The target is an S1 motif domain-containing protein from a marine sediment metagenome.

Target sequence: MNKIIWTEKELEEVMKDTMVREFPPLGHVTAATRSETEATEISLVKGTITNVIVYLPPGVRDLVWVSVSLNDSSLLRAVGGDNQYHSVLAADNIKNGDIVKVLVKNYDAEFSHTVGVRVDVKESA

Starting nanobody, numbered sequentially along the chain: QVQLQESGGGLVQAGGSLRLSCVASGRTEGLYTSVWFRQAPGKERKFVAAIRGDRISYAESVKGRFTISRDNAKNTVHLQMNSLKPEDTAVYYCHSTHKYTHKQYWGKGTQVTVSS

The predicted pose of the binder on its target:
């Protein structure tokens, strides 16, 4: 778990400055109450994944868990927390047509929750 | 809630051309990334071409021969396939992803057969 905690504004600025190259903006994934929500995006680039970033906003209270995978291989195992930022360095290769999948499990019976997700790619020549 | 329908497949001789179309209907607001995949019998589905905003990507095996384009007014994505080879024989699938919900939508596919 990354020990650095950013405010929502600081996270938005980091996400604006990232050099995400052709990877879809998973950005925000909303999971309904008592649900498992799967969000997928297709890579339009070939390169190396450098970072996987998940933001769990205030109010989710350990009821929301996020996993990120590339073609069914784990990039970030189920992470949770409240008002927490997870950033994991990676070195996985990615190519056009590869599938990045985000699974959001929301155990909250009363509220839907939205998490932030970003996958950074250094595009190869 | 979103339906994708491919058309334009068929039988063509090597060296010929076909133009595939994928029409999106239903709640199409927010569709963002559109992709063509193809799948030959007994093989894994493979990436062909994609368009997302102004960004276009092609598989190496089709670069220079295929052109993807989008007509936003008609919610239609096209794949112009020129200089077709027998190796291009496959079922071609249209795929779209919603920008905000990240839901995926698939068409039923259209058969392309290239004879030698």
């Amino acid at each position: 778990m990354n020990k650095i905690i950013w405010t929502e504004k600081e996270l938005e600025e980091v996400m604006k400055d990232t050099m995400v190259r052709e990877f879809p903006p998973l950005g925000h994934v909303t999971a309904a109450t008592r649900s498992e929500t799967e969000a997928t995006e297709i890579s339009l680039v070939k390169g190396t994944i450098t970072n996987v970033i998940v933001y769990l906003p205030p109010g989710v209270r350990d009821l929301v868990w996020v996993s990120v995978s590339l073609n069914d291989s784990s990039l970030l195992r189920a992470v949770g927390g409240d008002n927490q930022y997870h950033s994991v360095l990676a070195a996985d290769n990615i190519k056009n047509g590869d599938i990045v999948k985000v699974l959001v499990k929301n155990y909250d019976a009363e509220f839907s929750h939205t998490v932030g997700v970003r996958v950074d790619v250094k595009e190869s020549a | 809630q979103v339906q994708l329908q491919e058309s334009g497949g068929g039988l063509v001789q090597a060296g010929g051309s076909l133009r595939l179309s994928c029409v999106a209907s239903g709640r199409t607001e927010g569709l963002y990334t559109s992709v063509w995949f193809r799948q030959a019998p007994g093989k894994e589905r493979k990436f062909v071409a994609a368009i997302r905003g102004d960004r276009i990507s092609y598989a190496e095996s089709v670069k220079g021969r295929f052109t993807i384009s989008r007509d936003n007014a008609k919610n239609t994505v096209h794949l112009q396939m020129n200089s077709l080879k027998p190796e291009d024989t496959a079922v071609y699938y249209c795929h779209s992803t919603h920008k905000y919900t990240h839901k995926q939508y698939w068409g039923k596919g259209t058969q392309v057969t290239v004879s030698s």

All structures and effects described here are computational predictions of the interface, not measurements.

The first variant, R52S in the binder's CDR2, is predicted to impair binding. It trades a long, positively charged side chain for a small neutral one. Neither it nor the starting design can be placed reliably on the target, so contacts cannot explain the difference. The starting design remains the parent, the design on which the next variant is built.

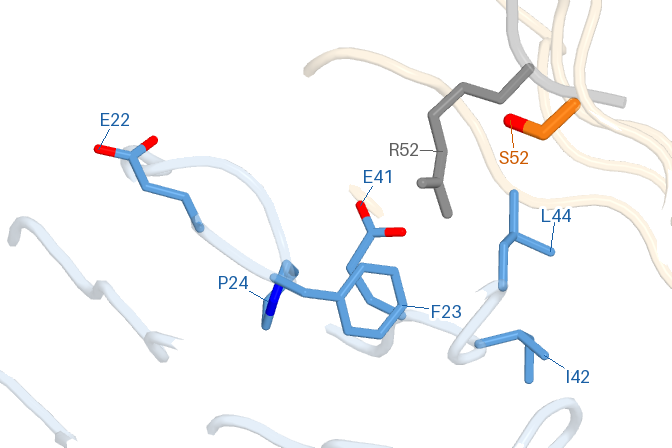
R52S, with the old side chain in gray, the new one in orange, and target residues including Glu41, Ile42 and Leu44 in blue. Throughout, dashed lines are the polar contacts of just the one model drawn; only those that persist from model to model count as bonds in the text.

R55E+Q104E is expected to enhance affinity and becomes the parent. The binder now adopts a well-defined position, with Glu55 of CDR2 against target Leu44 and Glu104 of CDR3 against target Thr40, despite the like charge of target Glu38 nearby. A more acidic binder may suit this site, but the effects of the two mutations cannot be separated.

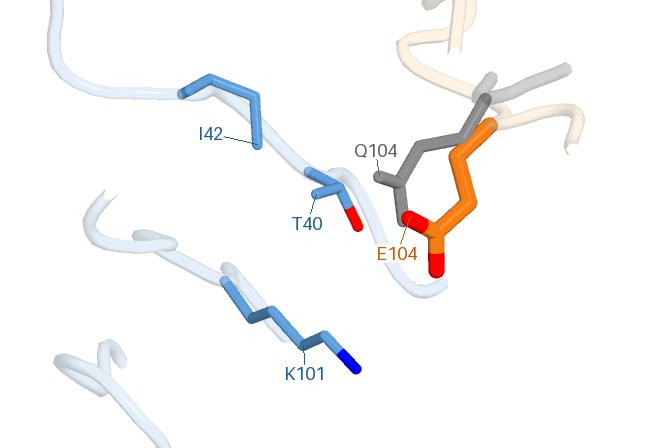
Q104E beside target Thr40, Ile42 and Lys101.

With V35Q+A50L, predicted binding is greatly reduced. In the parent, Val35 of CDR1 rests on target Ile42 and Ala50 of CDR2 grazes target Leu44, whereas the variant has no reliable placement. A polar amide may be a poor partner for isoleucine, or the larger leucine may crowd the interface.

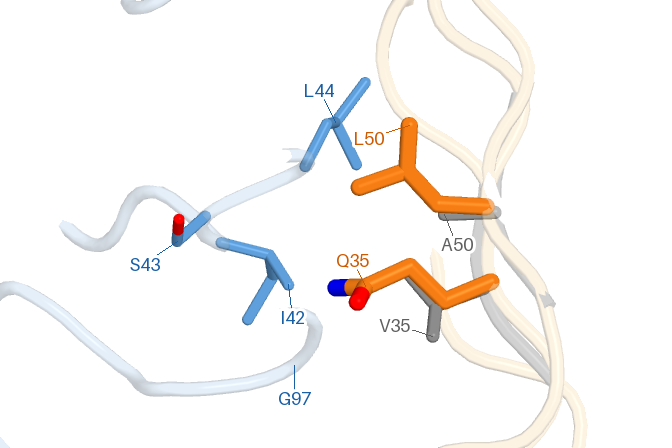
V35Q+A50L laid onto the parent's pose, with target Ile42, Ser43, Leu44 and Gly97.

E55H+S57A is predicted to impair binding severely. Both parent residues lie against target Leu44, and binder Ser57 also hydrogen-bonds to target Asn96. Alanine lacks the hydroxyl for such a bond, and histidine removes a negative charge. Either loss could be why the variant no longer settles on the target.

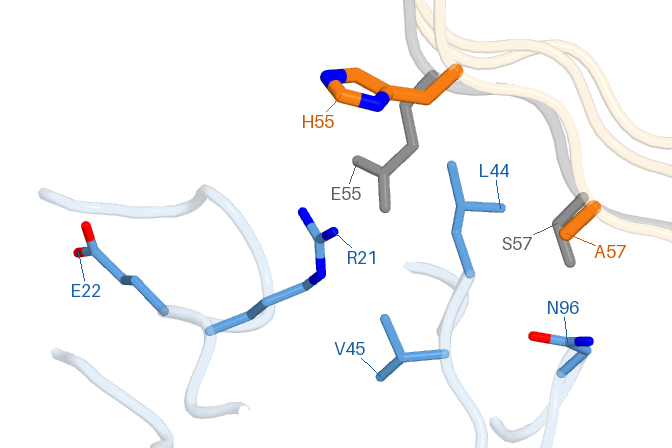
E55H+S57A near target Arg21, Leu44, Val45 and Asn96.

Y58F+Y100P is expected to reduce affinity. Binder position 58 makes no lasting contact with either side chain, while proline gives up the light touch of Tyr100 on target His28. Framework Phe37 gains a contact with target Gly97. These small shifts explain little, though proline might restrict the shape of CDR3.

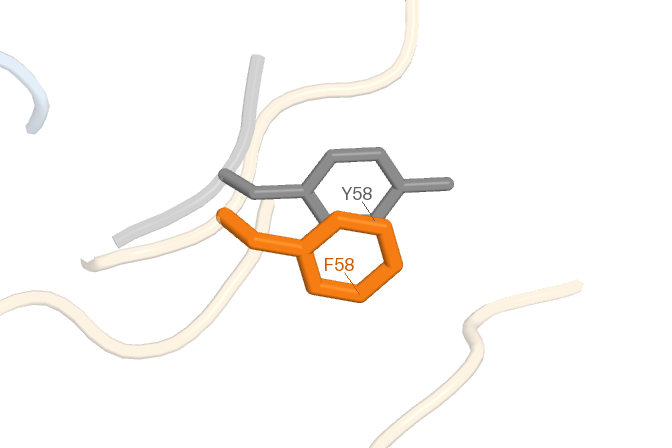
Y58F, with no target residue close enough to draw.

Predicted binding is sharply reduced by E55R+T97S, and the binder's placement becomes uncertain. The parent's Glu55 lies on target Leu44, and its Thr97 in CDR3 brushes target Thr40 and Glu41. Reversing the charge at 55 is the larger chemical change, but losing the threonine methyl group may also matter.

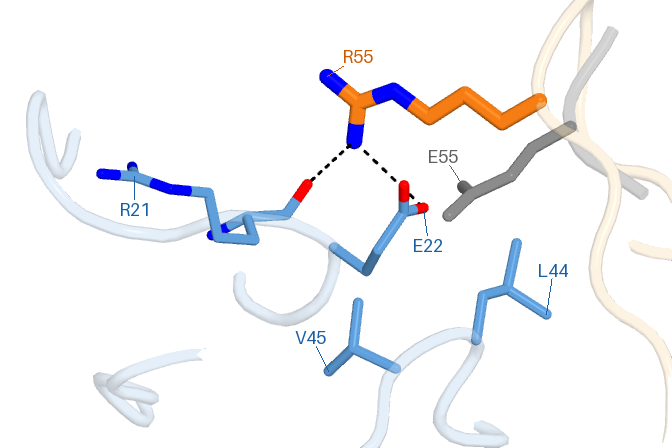
E55R with target Arg21, Glu22, Leu44 and Val45.

G53D is predicted to improve binding and is carried forward. Neither glycine nor aspartate at this CDR2 position keeps a contact with the target, but binder Tyr32 in CDR1 now meets target Pro25. The benefit is presumably indirect, perhaps through a less flexible loop or a change in overall charge.

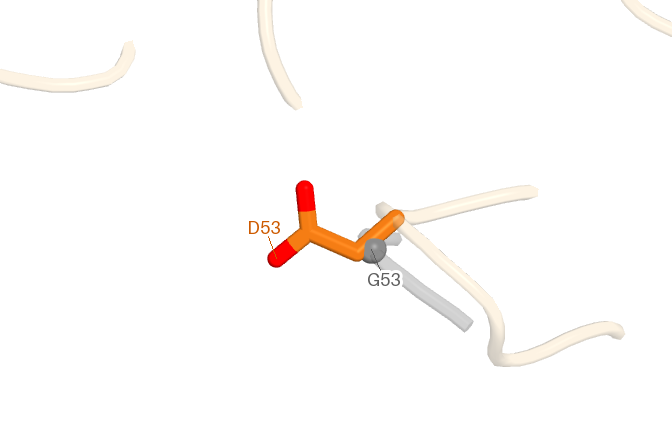
G53D, with no target residue within drawing range.

For E55R+T97L, predicted binding is reduced. In the current parent, Glu55 forms a salt bridge with target Arg21 and leans on target Leu44; arginine cannot make that bridge and only skims target Leu44 and Val45. Binder Leu97 replaces a hydrogen bond to target Glu41 with packing against that residue and Thr40. Binder Tyr32 gains a hydrogen bond to target Glu41, but binder His95 leaves target Ile42 and binder Glu104 loses its salt bridge to target Lys101. The lost charge pairs plausibly outweigh the gains.

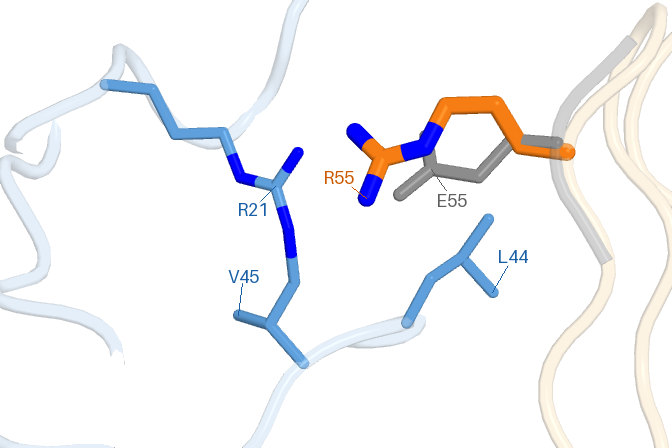
E55R beside target Arg21, Leu44 and Val45.

D54E leaves predicted binding essentially unchanged and is not kept. The mutation lengthens a CDR2 side chain while preserving its charge, and neither version holds a contact with the target.

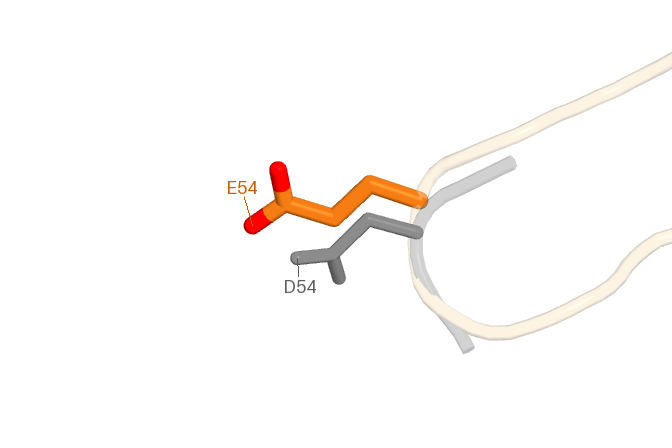
D54E, with no target residue near enough to show.

Y32V+S57M is expected to reduce affinity substantially, and no dependable complex emerges. The parent's Tyr32 lies against target Pro25, while its Ser57 touches target Leu44 and hydrogen-bonds to both the Leu44 backbone and target Asn96. Methionine is bulkier and cannot stand in for that hydroxyl, and valine may be too short to reach the proline. Either mutation could account for the result.

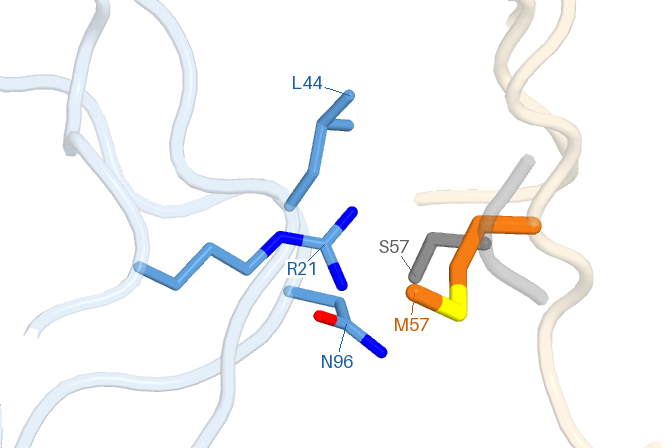
S57M with target Arg21, Leu44 and Asn96.

E104I on its own is predicted to impair binding severely. Binder Glu104 rests on target Thr40 and forms a salt bridge with target Lys101. Isoleucine would relieve any repulsion from target Glu38, yet the binder loses its defined position. This suggests that pairing with the lysine is worth more than the nearby like charge costs.

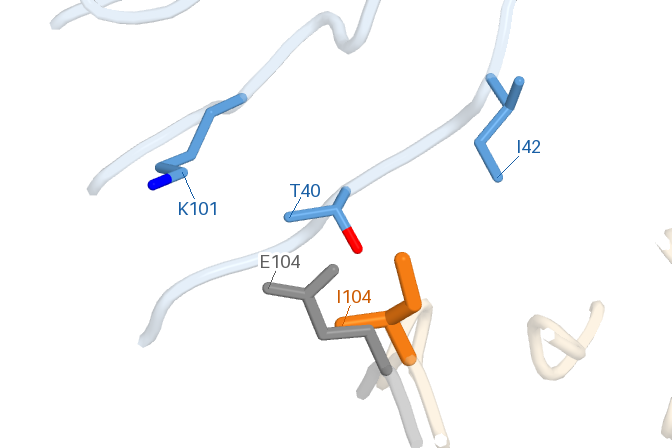
E104I near target Thr40, Ile42 and Lys101.

With Y32S+E55H, predicted binding is greatly reduced and the complex is poorly defined. Serine removes the ring that meets target Pro25, and histidine replaces the acid that pairs with target Arg21 and lies on target Leu44. Both positions have again changed in company with another, so the cost of each is unknown.

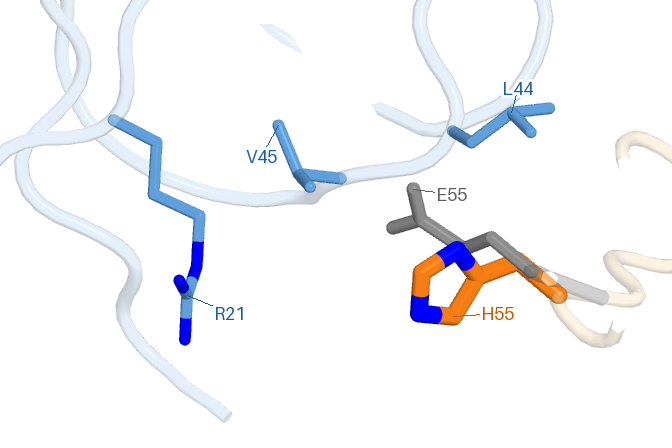
E55H beside target Arg21, Leu44 and Val45.

R52S+H95N is expected to reduce affinity sharply. The parent's Arg52 forms a salt bridge with target Glu41, hydrogen-bonds to the backbone of target Ile42 and lies along target Leu44. Its His95, in CDR3, presses against target Ile42. The smaller replacements probably cannot maintain these contacts, and the variant finds no convincing position.

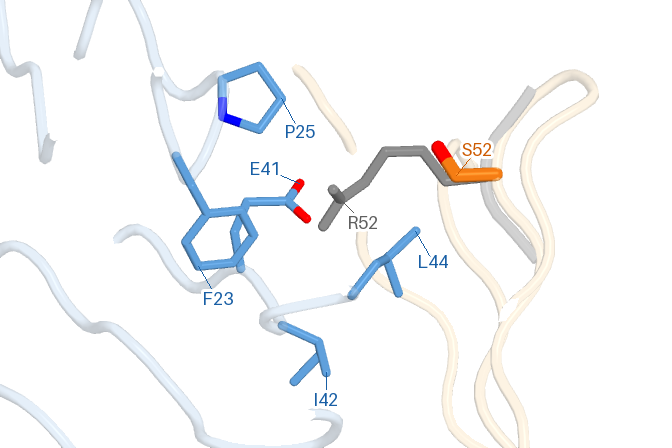
R52S laid onto the parent's pose, with target residues including Glu41, Ile42 and Leu44.

R52K is predicted to impair binding severely, again leaving the placement uncertain. Lysine keeps the positive charge, so charge alone appears insufficient. Arginine's flat guanidinium group can donate hydrogen bonds in several directions, which probably lets it engage target Glu41 and the Ile42 backbone together in a way that lysine's amine cannot.

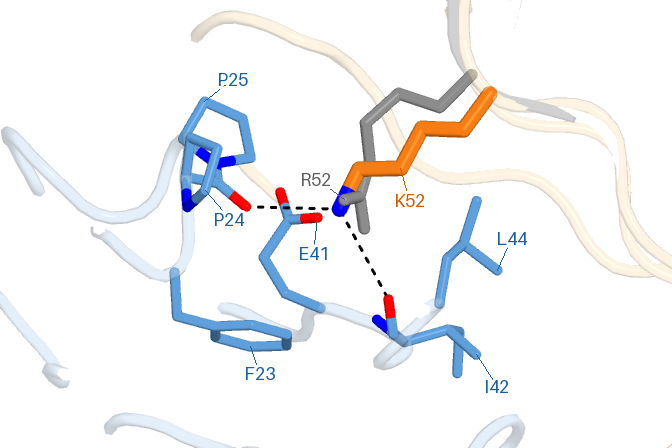
R52K among target residues including Pro25, Glu41, Ile42 and Leu44.

Predicted binding is improved by E29P, which joins the parent. This CDR1 position has no persistent target contact before or after, although binder Ala50 now sits against target Leu44. Proline may steady the loop in a useful shape, but the contacts do not establish a cause.

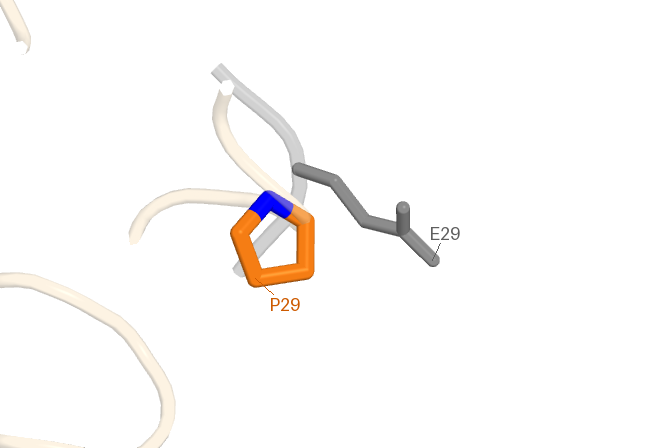
E29P, with no target residue close enough to appear.

T97L alone is expected to reduce affinity greatly. Binder Thr97 both touches and hydrogen-bonds to target Glu41; leucine spreads across target Thr40, Glu41 and Ile42 but offers the carboxylate no polar partner. Binder His102 gains a hydrogen bond to the backbone of target Thr40, yet it and binder Tyr32 lose their packing against Glu41, and binder Ala50 parts from target Leu44. A small polar side chain seems to suit this spot better than extra hydrophobic bulk.

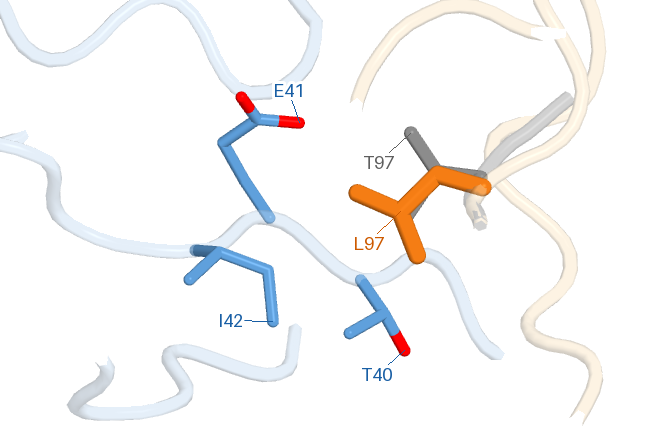
T97L against target Thr40, Glu41 and Ile42.

S34G+T97L is predicted to impair binding, though less than T97L alone. Binder Leu97 lies on target Thr40 and Glu41 without the hydrogen bond, and position 34 in CDR1 has no stable contact as serine or glycine. Binder Tyr32 switches from packing against target Glu41 to hydrogen-bonding with it, and framework Phe37 and Phe47 reach target Ile42. Binder Thr33 loses its hold on both of these target residues. Glycine may let CDR1 adjust and partly compensate for the leucine.

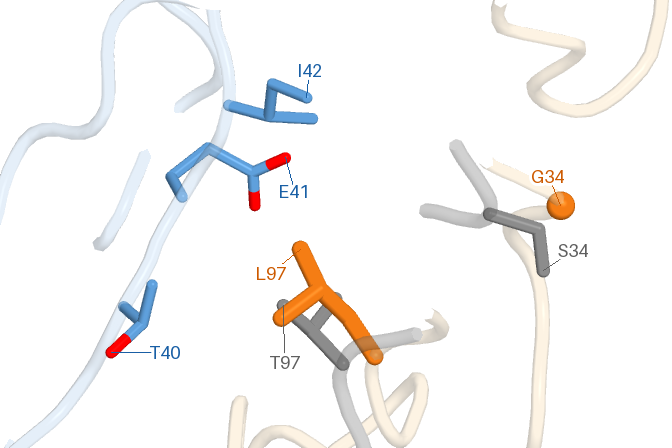
S34G+T97L with target Thr40, Glu41 and Ile42.

V35S+H98R is expected to enhance affinity and is kept. Binder Ser35 makes only glancing contact with target Ile42, where valine packed more fully, and framework Phe37 now meets that isoleucine. The smaller side chain may leave room for the ring, which the longer glutamine tried earlier would not. Position 98 in CDR3 has no lasting contact as histidine or arginine, but it could act indirectly, so neither mutation can take sole credit.

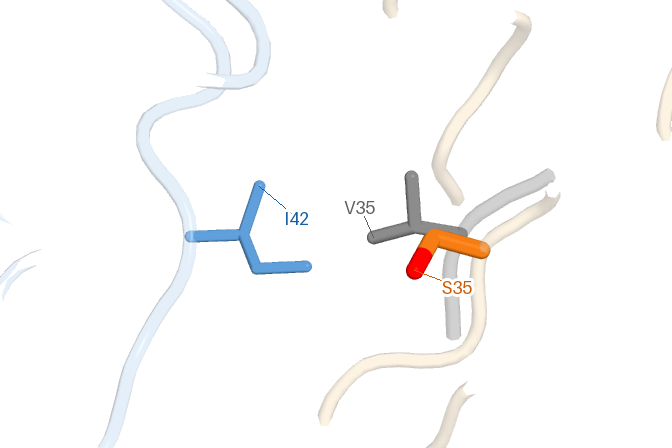
V35S beside target Ile42.

This last variant is the best design overall. It carries E29P+V35S+G53D+R55E+H98R+Q104E, its interface is confidently modelled, and its predicted binding is greatly improved over the start.

Final sequence: QVQLQESGGGLVQAGGSLRLSCVASGRTPGLYTSSWFRQAPGKERKFVAAIRDDEISYAESVKGRFTISRDNAKNTVHLQMNSLKPEDTAVYYCHSTRKYTHKEYWGKGTQVTVSS

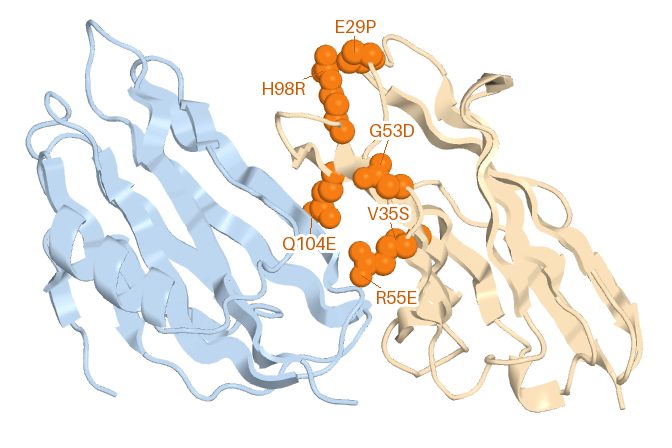
The final complex, with the target in pale blue, the binder in pale orange, and side chains that differ from the start as orange spheres.

The predictions favor a binder that follows the target from Thr40 to Leu44 and surrounds target Glu41 with polar partners. Single mutations give the clearest support for three binder residues: Arg52, which engages target Glu41 and the Ile42 backbone; Thr97, a small hydrogen-bond partner for Glu41; and Glu104, an acid opposite target Lys101. Binder Thr33 and His102 also hydrogen-bond to target Glu41, and His102 pairs backbone to backbone with target Thr40, although neither is tested by mutation.

Paired mutations and contacts give more tentative support for a small hydroxyl at binder position 57, facing target Leu44 and Asn96, and an aromatic ring at 32 against target Pro25. Glutamate is likewise favored at 55 beside target Leu44, though its salt bridge to target Arg21 is absent from the final model. Binder Thr33, Phe37 and His95 cover target Ile42, and binder Phe47 rests on target Asn96 and Gly97. Away from direct contact, the binder's Pro29 and Asp53 each improve predicted binding. The predictions argue against lysine or serine at 52, leucine at 97 and isoleucine at 104, and less firmly against arginine or histidine at 55, losing the hydroxyl at 57, or enlarging positions 35 and 50 together.